Client: A phenylalanine sits on the target strand that pairs with my 93-residue minibinder. The target is a bacteriophage minor capsid protein from Weissella bombi.

Target sequence: MTDKPSIALFPIPGGRTTVQYFNGTKEMDFAWQLMVQEESPQDTAAIMWAIYGALTDENLVLDSTDDSFEFNYMTPNQPELEGEKNNMTVWSLSGTANLTI

Starting binder: SNVVERKVIIEIEDDKAKLYILERDKNGNIKVIIKEYEKDKDGKFKLKKEEIKIEGDDDDLPEELKEKLKKAPGNSTKAETEFFAQLLIQLSL

Predicted structure:
Amino acid sequence: MTDKPSIALFPIPGGRTTVQYFNGTKEMDFAWQLMVQEESPQDTAAIMWAIYGALTDENLVLDSTDDSFEFNYMTPNQPELEGEKNNMTVWSLSGTANLTI
Amino acid sequence: SNVVERKVIIEIEDDKAKLYILERDKNGNIKVIIKEYEKDKDGKFKLKKEEIKIEGDDDDLPEELKEKLKKAPGNSTKAETEFFAQLLIQLSL
């Protein structure tokens, strides 16, 4: 994270195969983390909860452009307040995306 | 493929976003790809610029890039990297 208002999104360890098909394809969990920082605590929380709402939308669709994956569903955890840093409030959200590859 | 390690991070500030991809080959050479996106009038991120840097080792990278890439602890596959790019684009966070 920089010292400016921002959102960061990155992978974390913990991915795993959840289903293995006979033809060699598999369903896998891909673990990720998202962090929001803003100067206003109210704005930081509002941004994070809006992101959580978008990620929990049952109609969420993410298409690959190169057929490298098929998106199945998203399982975000609850947003968490991390604290204050550089006069900014930081919220964190982690979760998994289930992909067929 | 020559790539033995891949790290990915997305950073979003206002209407601009950067996708950083570090790839290390079997010889230890580093390739850093920086894709820069900006929101259009409909609020959707569109790719505006792509920069590719190739270095001999980590010490040749600008300090800012080294700090960003320390925060990307996983070793992402190509499929997971494409998923991350699509998440940025289609949600337009």

Consultant: That is target Phe10. The binder's first strand hydrogen-bonds to the backbone nearby, while its second helix lies across target Leu9, Phe30 and Phe69. All structures and outcomes here are computed predictions, not assay measurements.

Client: Assume p.Phe84Leu goes into the binder. Is binding predicted to drop?

Consultant: No, it's predicted to rise, and this variant becomes the baseline. On the second helix, leucine keeps phenylalanine's contacts with target Leu9, Phe10, Pro11 and Phe30 but loses Trp32. The contacts don't explain the gain; perhaps the smaller side chain fits more easily.

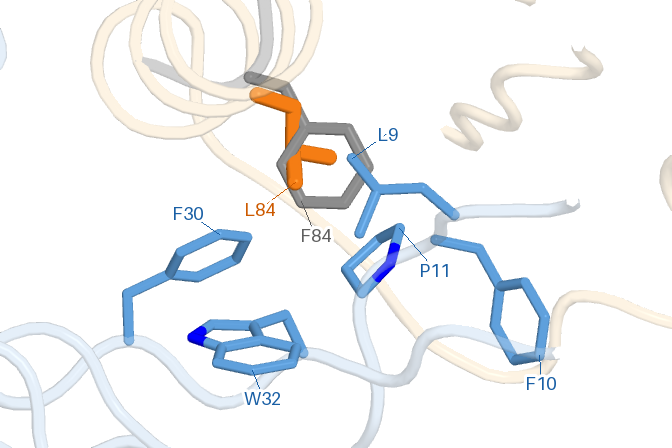
Mutation p.Phe84Leu, old side chain gray and new orange, with target Leu9, Phe10, Pro11, Phe30 and Trp32 in blue. In every panel, a dashed line is a polar contact in that particular model; a bond that most other predictions lack is treated as absent in the text.

Client: Quick check on p.Glu55Leu: gain, loss, or wash?

Consultant: A predicted loss, so it is dropped. Neither residue at this loop position steadily touches the target. Binder Ile9 loses contact with target Phe10, but the connection is unclear.

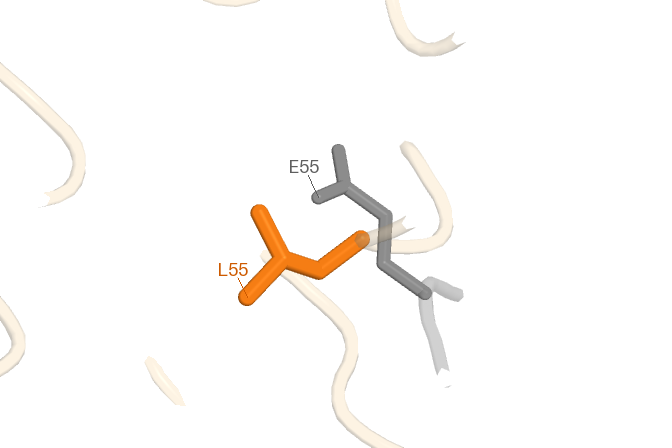
Mutation p.Glu55Leu, with no target residue close enough to draw.

Client: How would p.Ala72Leu with p.Leu93Phe change the interaction?

Consultant: They are expected to strengthen it, and both join the baseline. Neither loop position has a steady contact beforehand. Now Leu72 meets target Phe10, and Phe93 rests against target Ile7, Leu34 and Ile51. The larger side chains plausibly bury more hydrophobic surface, though neither can take sole credit.

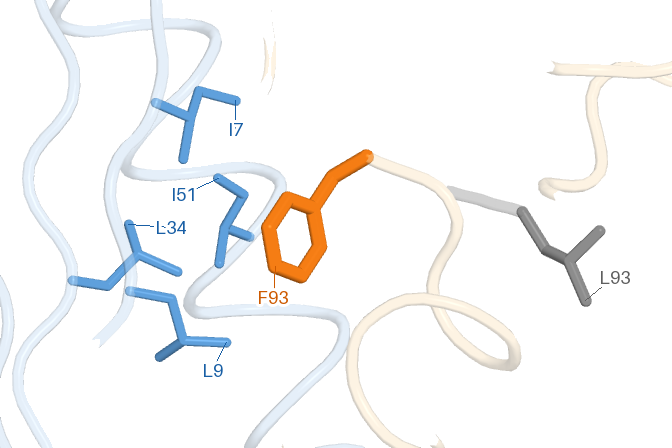
Mutation p.Leu93Phe near target Ile7, Leu9, Leu34 and Ile51, with the old binder laid onto the new pose.

Client: What consequence do p.Leu65Ile and p.Ser76Gln have for binding?

Consultant: Essentially none is predicted, so the baseline stays. Position 65, in the first helix, has no steady target contact either way, and glutamine at 76 touches target Pro11 as serine does.

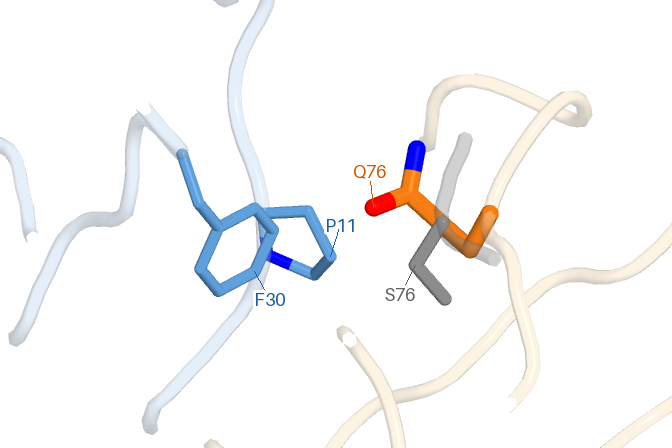
Mutation p.Ser76Gln beside target Pro11 and Phe30.

Client: Suppose p.Asp14Gly, p.Leu61Ile and p.Ser92Thr come together. Is binding predicted to drop?

Consultant: No, it's predicted to rise, and all three carry forward. These loop positions have no steady target contact before or after. Elsewhere, binder Gly74 gains a backbone hydrogen bond with target Pro11, although some contacts disappear, including binder Leu72's with target Phe10. The benefit seems indirect and can't be assigned to one mutation.

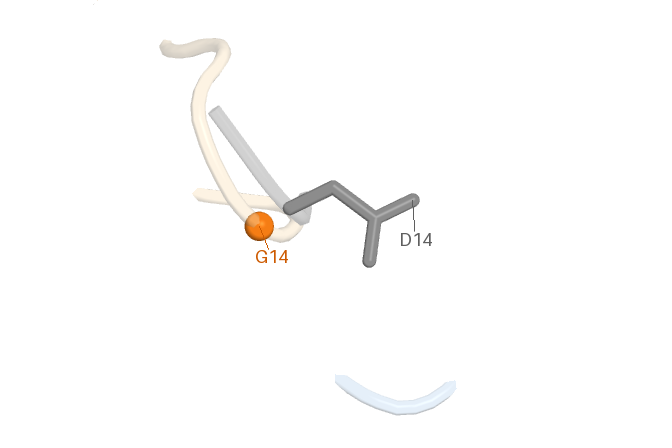
Mutation p.Asp14Gly, with no target residue near enough to show.

Client: Gain, loss, or wash for p.Val8Leu, p.Leu72Met and p.Glu80Met?

Consultant: A computed loss; none is kept. Position 8 still touches target Pro11, position 80 still touches target Phe30, and Met72 reaches target Phe10. However, binder Gly74 and Ser76 lose their hold on Pro11, and binder Gln90 its hydrogen bond to target Asp63. Added bulk near Pro11 may displace the binder's loop.

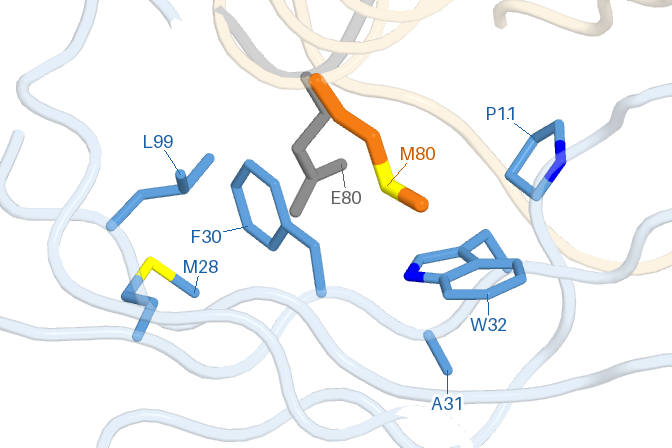
Mutation p.Glu80Met near target Pro11, Met28, Phe30 and Trp32.

Client: How would p.Phe83Tyr, p.Leu84His and p.Leu87Gln change the interaction?

Consultant: They are predicted to weaken it greatly, so the baseline stands. Position 83 loses target Phe71 and Met74, position 84 loses target Leu9 and Phe30, and position 87 loses target Leu62. All three put polar groups on the helix face covering a hydrophobic patch, where shedding their water is probably costly.

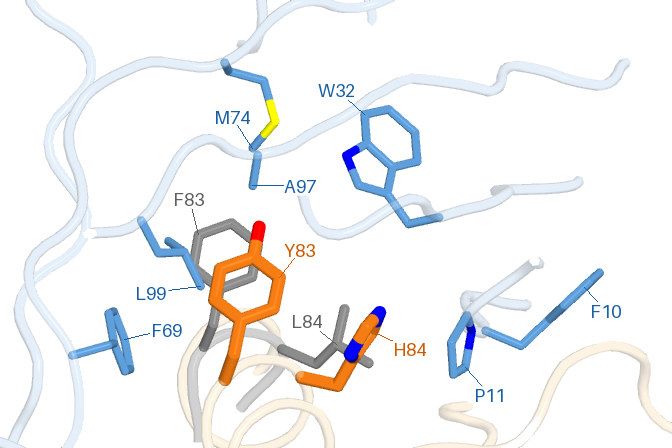
Mutations p.Phe83Tyr and p.Leu84His among target Phe10, Pro11, Phe69, Met74 and Leu99.

Client: What do p.Val8Ala, p.Glu82Gln and p.Leu87Glu do to binding?

Consultant: Predicted binding becomes far weaker, and the variant is set aside. In the baseline, Val8 touches target Pro11, Glu82 hydrogen-bonds to target Thr65, and Leu87 lies against target Leu9 and Leu62. The variant has no reliable bound arrangement to compare. A charge facing those two leucines is a plausible cause, but it isn't isolated.

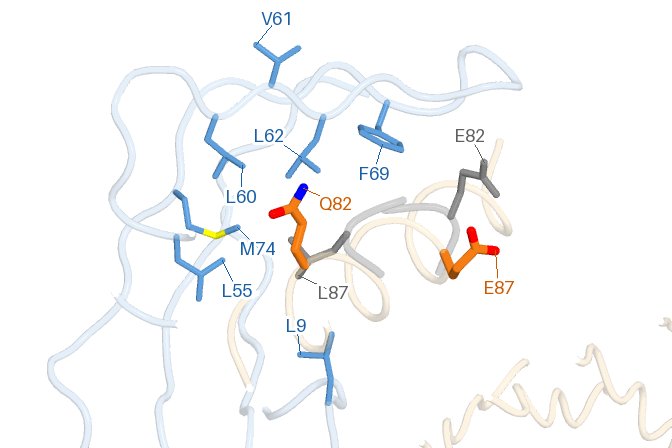
Mutations p.Glu82Gln and p.Leu87Glu, laid onto the earlier design's pose, near target Leu9, Leu62 and Phe69.

Client: Assume p.Ile12Met and p.Lys68Leu are introduced. Is binding predicted to drop?

Consultant: Yes, it's predicted to drop, so neither stays. Met12 keeps isoleucine's backbone hydrogen bond and packing with target Ile7, while position 68 goes from no steady contact to grazing target Met1. The binder's loop contacts shift, and Gly74 loses its bond to target Pro11, which may contribute.

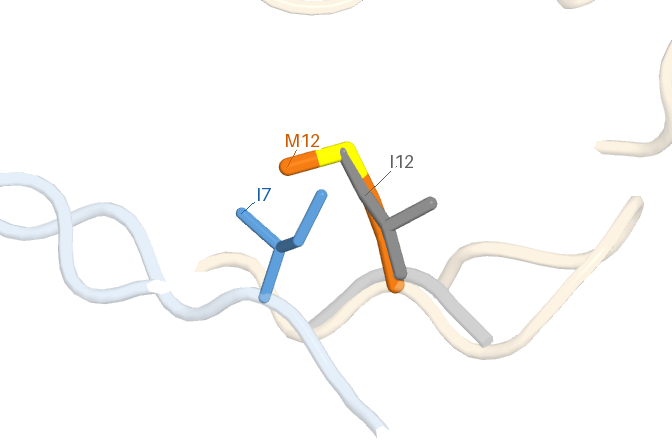
Mutation p.Ile12Met beside target Ile7.

Client: Quick check on p.Ile10Phe with p.Pro73Ile: gain, loss, or wash?

Consultant: A large predicted loss; both are discarded. Position 10 still pairs with target Leu9, but position 73 trades target Phe10 for Pro13. Binder Gly74 loses its bond to target Pro11, and binder Phe93 leaves target Leu34 and Ile51. The bulky ring may crowd the interface, or removing proline may loosen the loop.

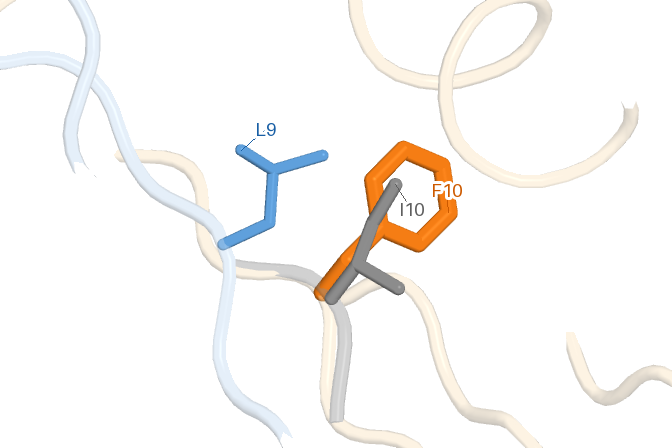
Mutation p.Ile10Phe beside target Leu9.

Client: How would p.Asn75Val and p.Glu80Gln change the interaction?

Consultant: They likely wouldn't, by the predictions, and the baseline holds. Valine at 75 brushes target Pro11, as asparagine does, and also Phe30. Gln80 keeps target Phe30 and adds Met28, while binder Ser76 loses Pro11. These small changes may cancel.

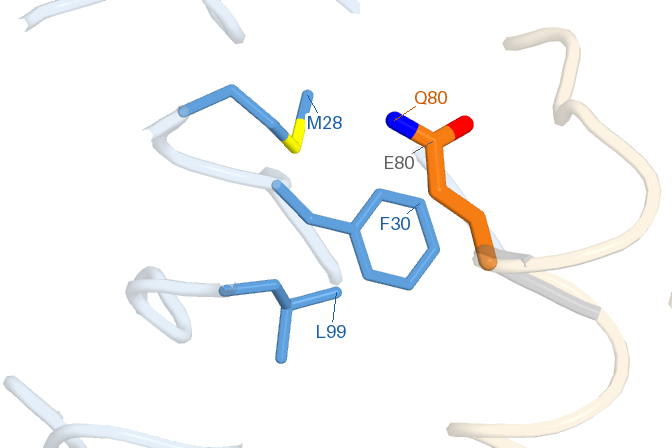
Mutation p.Glu80Gln near target Met28, Phe30 and Leu99.

Client: What consequence do p.Ile12Phe, p.Ser76Leu and p.Ala79Glu have?

Consultant: Modelled binding becomes much weaker, so none carries forward. In the baseline, Ile12 pairs with target Ile7, Ser76 touches target Pro11, and Ala79 sits against target Ser68 and Ile101. The variant can't be placed on the target with confidence. Every replacement is larger and one is charged, so crowding or charge burial could be responsible.

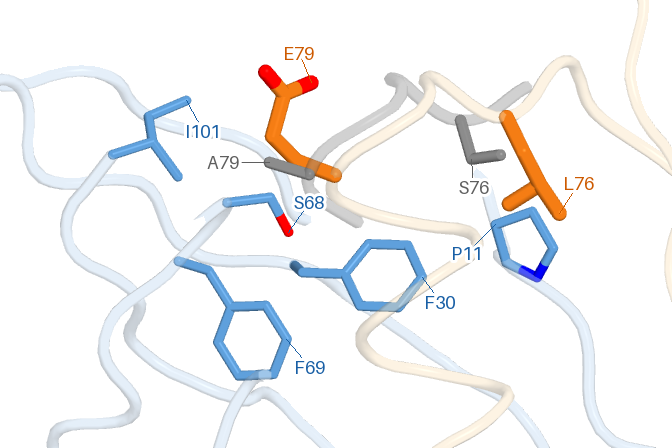
Mutations p.Ala79Glu and p.Ser76Leu with target Pro11, Phe30, Ser68, Phe69 and Ile101.

Client: With p.Glu82Met, is binding predicted to drop?

Consultant: No, it's predicted to stay level, and the baseline keeps glutamate. Methionine still touches target Asp66 and Phe69. It gives up the hydrogen bond to target Thr65 but removes a negative charge beside Asp66, possibly an even trade.

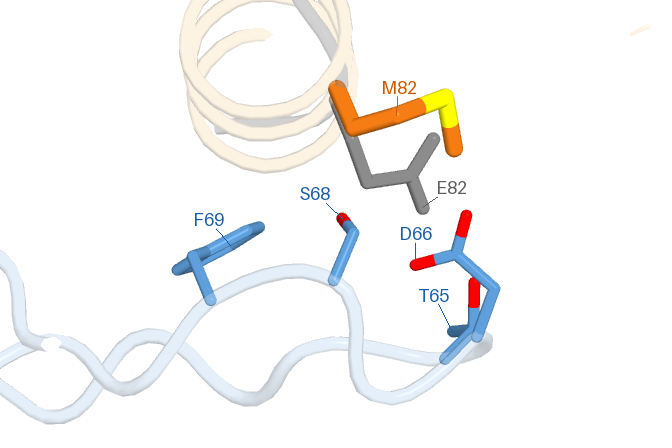
Mutation p.Glu82Met near target Thr65, Asp66, Ser68 and Phe69.

Client: And p.Leu91Gln: gain, loss, or wash?

Consultant: A predicted wash, so leucine stays. Leucine touches target Leu55, whereas glutamine touches target Leu62. This loop position seems to tolerate a polar side chain.

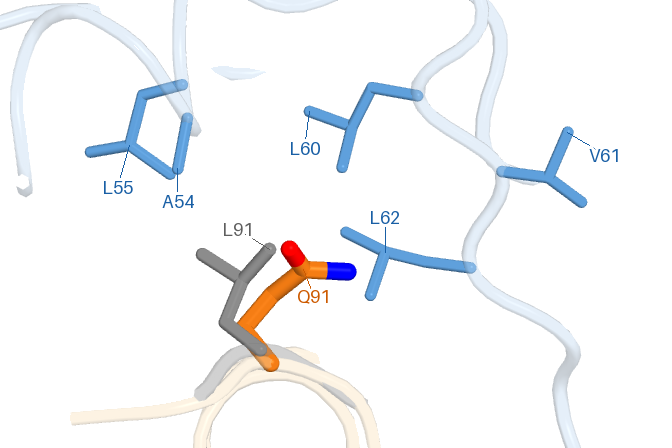
Mutation p.Leu91Gln near target Leu55, Leu60 and Leu62.

Client: How would p.Glu82Gln alone change the interaction?

Consultant: It is expected to leave it about the same, and isn't adopted. Like methionine, glutamine keeps target Asp66 and Phe69 while losing both the Thr65 bond and the charge repulsion. That points to p.Val8Ala, p.Leu87Glu or the combination as the source of the earlier large loss.

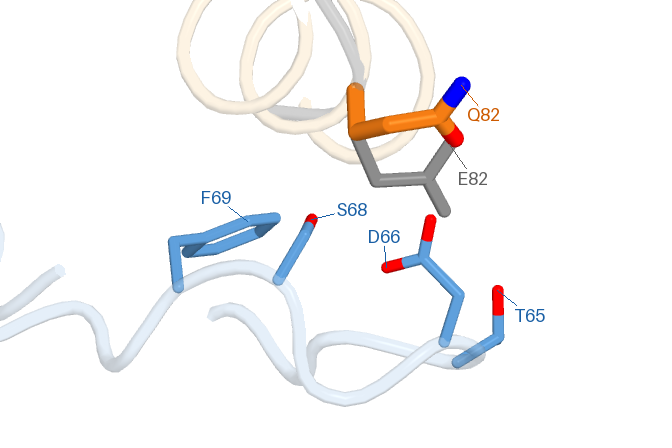
Mutation p.Glu82Gln near target Thr65, Asp66, Ser68 and Phe69.

Client: What consequence does p.Val8Ile have for binding?

Consultant: Predicted binding becomes weaker, so valine stays. Both touch target Pro11, but with isoleucine, binder Gly74 and Ser76 lose that proline and binder Gln90 loses its bond to target Asp63. The same losses accompany leucine at 8, suggesting that even one extra carbon here disturbs the neighbouring loop.

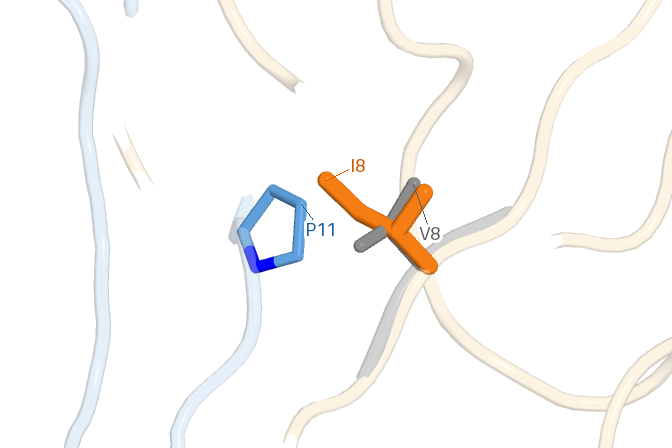
Mutation p.Val8Ile beside target Pro11.

Client: Which design comes out best overall?

Consultant: The one carrying p.Asp14Gly, p.Leu61Ile, p.Ala72Leu, p.Phe84Leu, p.Ser92Thr and p.Leu93Phe. Its predicted binding is far better than the starting binder's, and its interface is modelled with confidence.

Final binder: SNVVERKVIIEIEGDKAKLYILERDKNGNIKVIIKEYEKDKDGKFKLKKEEIKIEGDDDDIPEELKEKLKKLPGNSTKAETEFLAQLLIQLTF

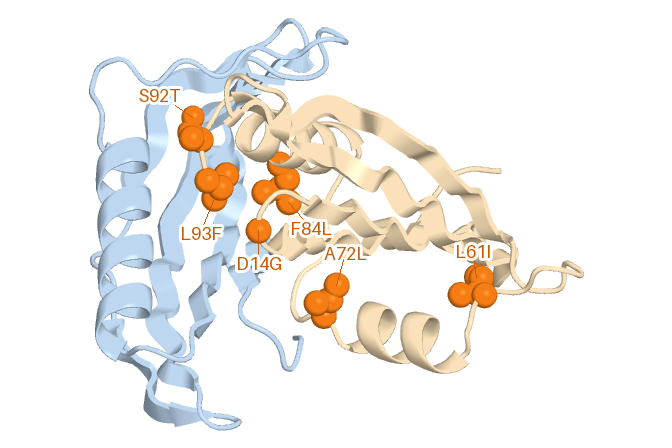
The whole final complex, target pale blue and binder pale orange, with side chains that differ from the start as orange spheres.

Client: So what does this target want from a binder?

Consultant: The predictions favor a paired strand and a hydrophobic helix face. On the strand, binder Ile10 and Ile12 bond to the backbone of target Leu9 and Ile7, with compact Val8 against target Pro11. On the helix, binder Phe83, Leu84 and Leu87 cover the patch around target Leu9, Phe30, Leu62 and Phe69, with small Ala79 alongside. The best design also has Pro73 on target Phe10, Gly74 bonded to target Pro11, and aromatic Phe93 reaching target Ile7, Leu34 and Ile51.

Binder positions 82 and 91 appear tolerant. The predictions argue against enlarging position 8 and, with less certainty because those mutations come in groups, against bulk at 10, 12 or 79, replacing Pro73, and polar or charged side chains at 83, 84 and 87.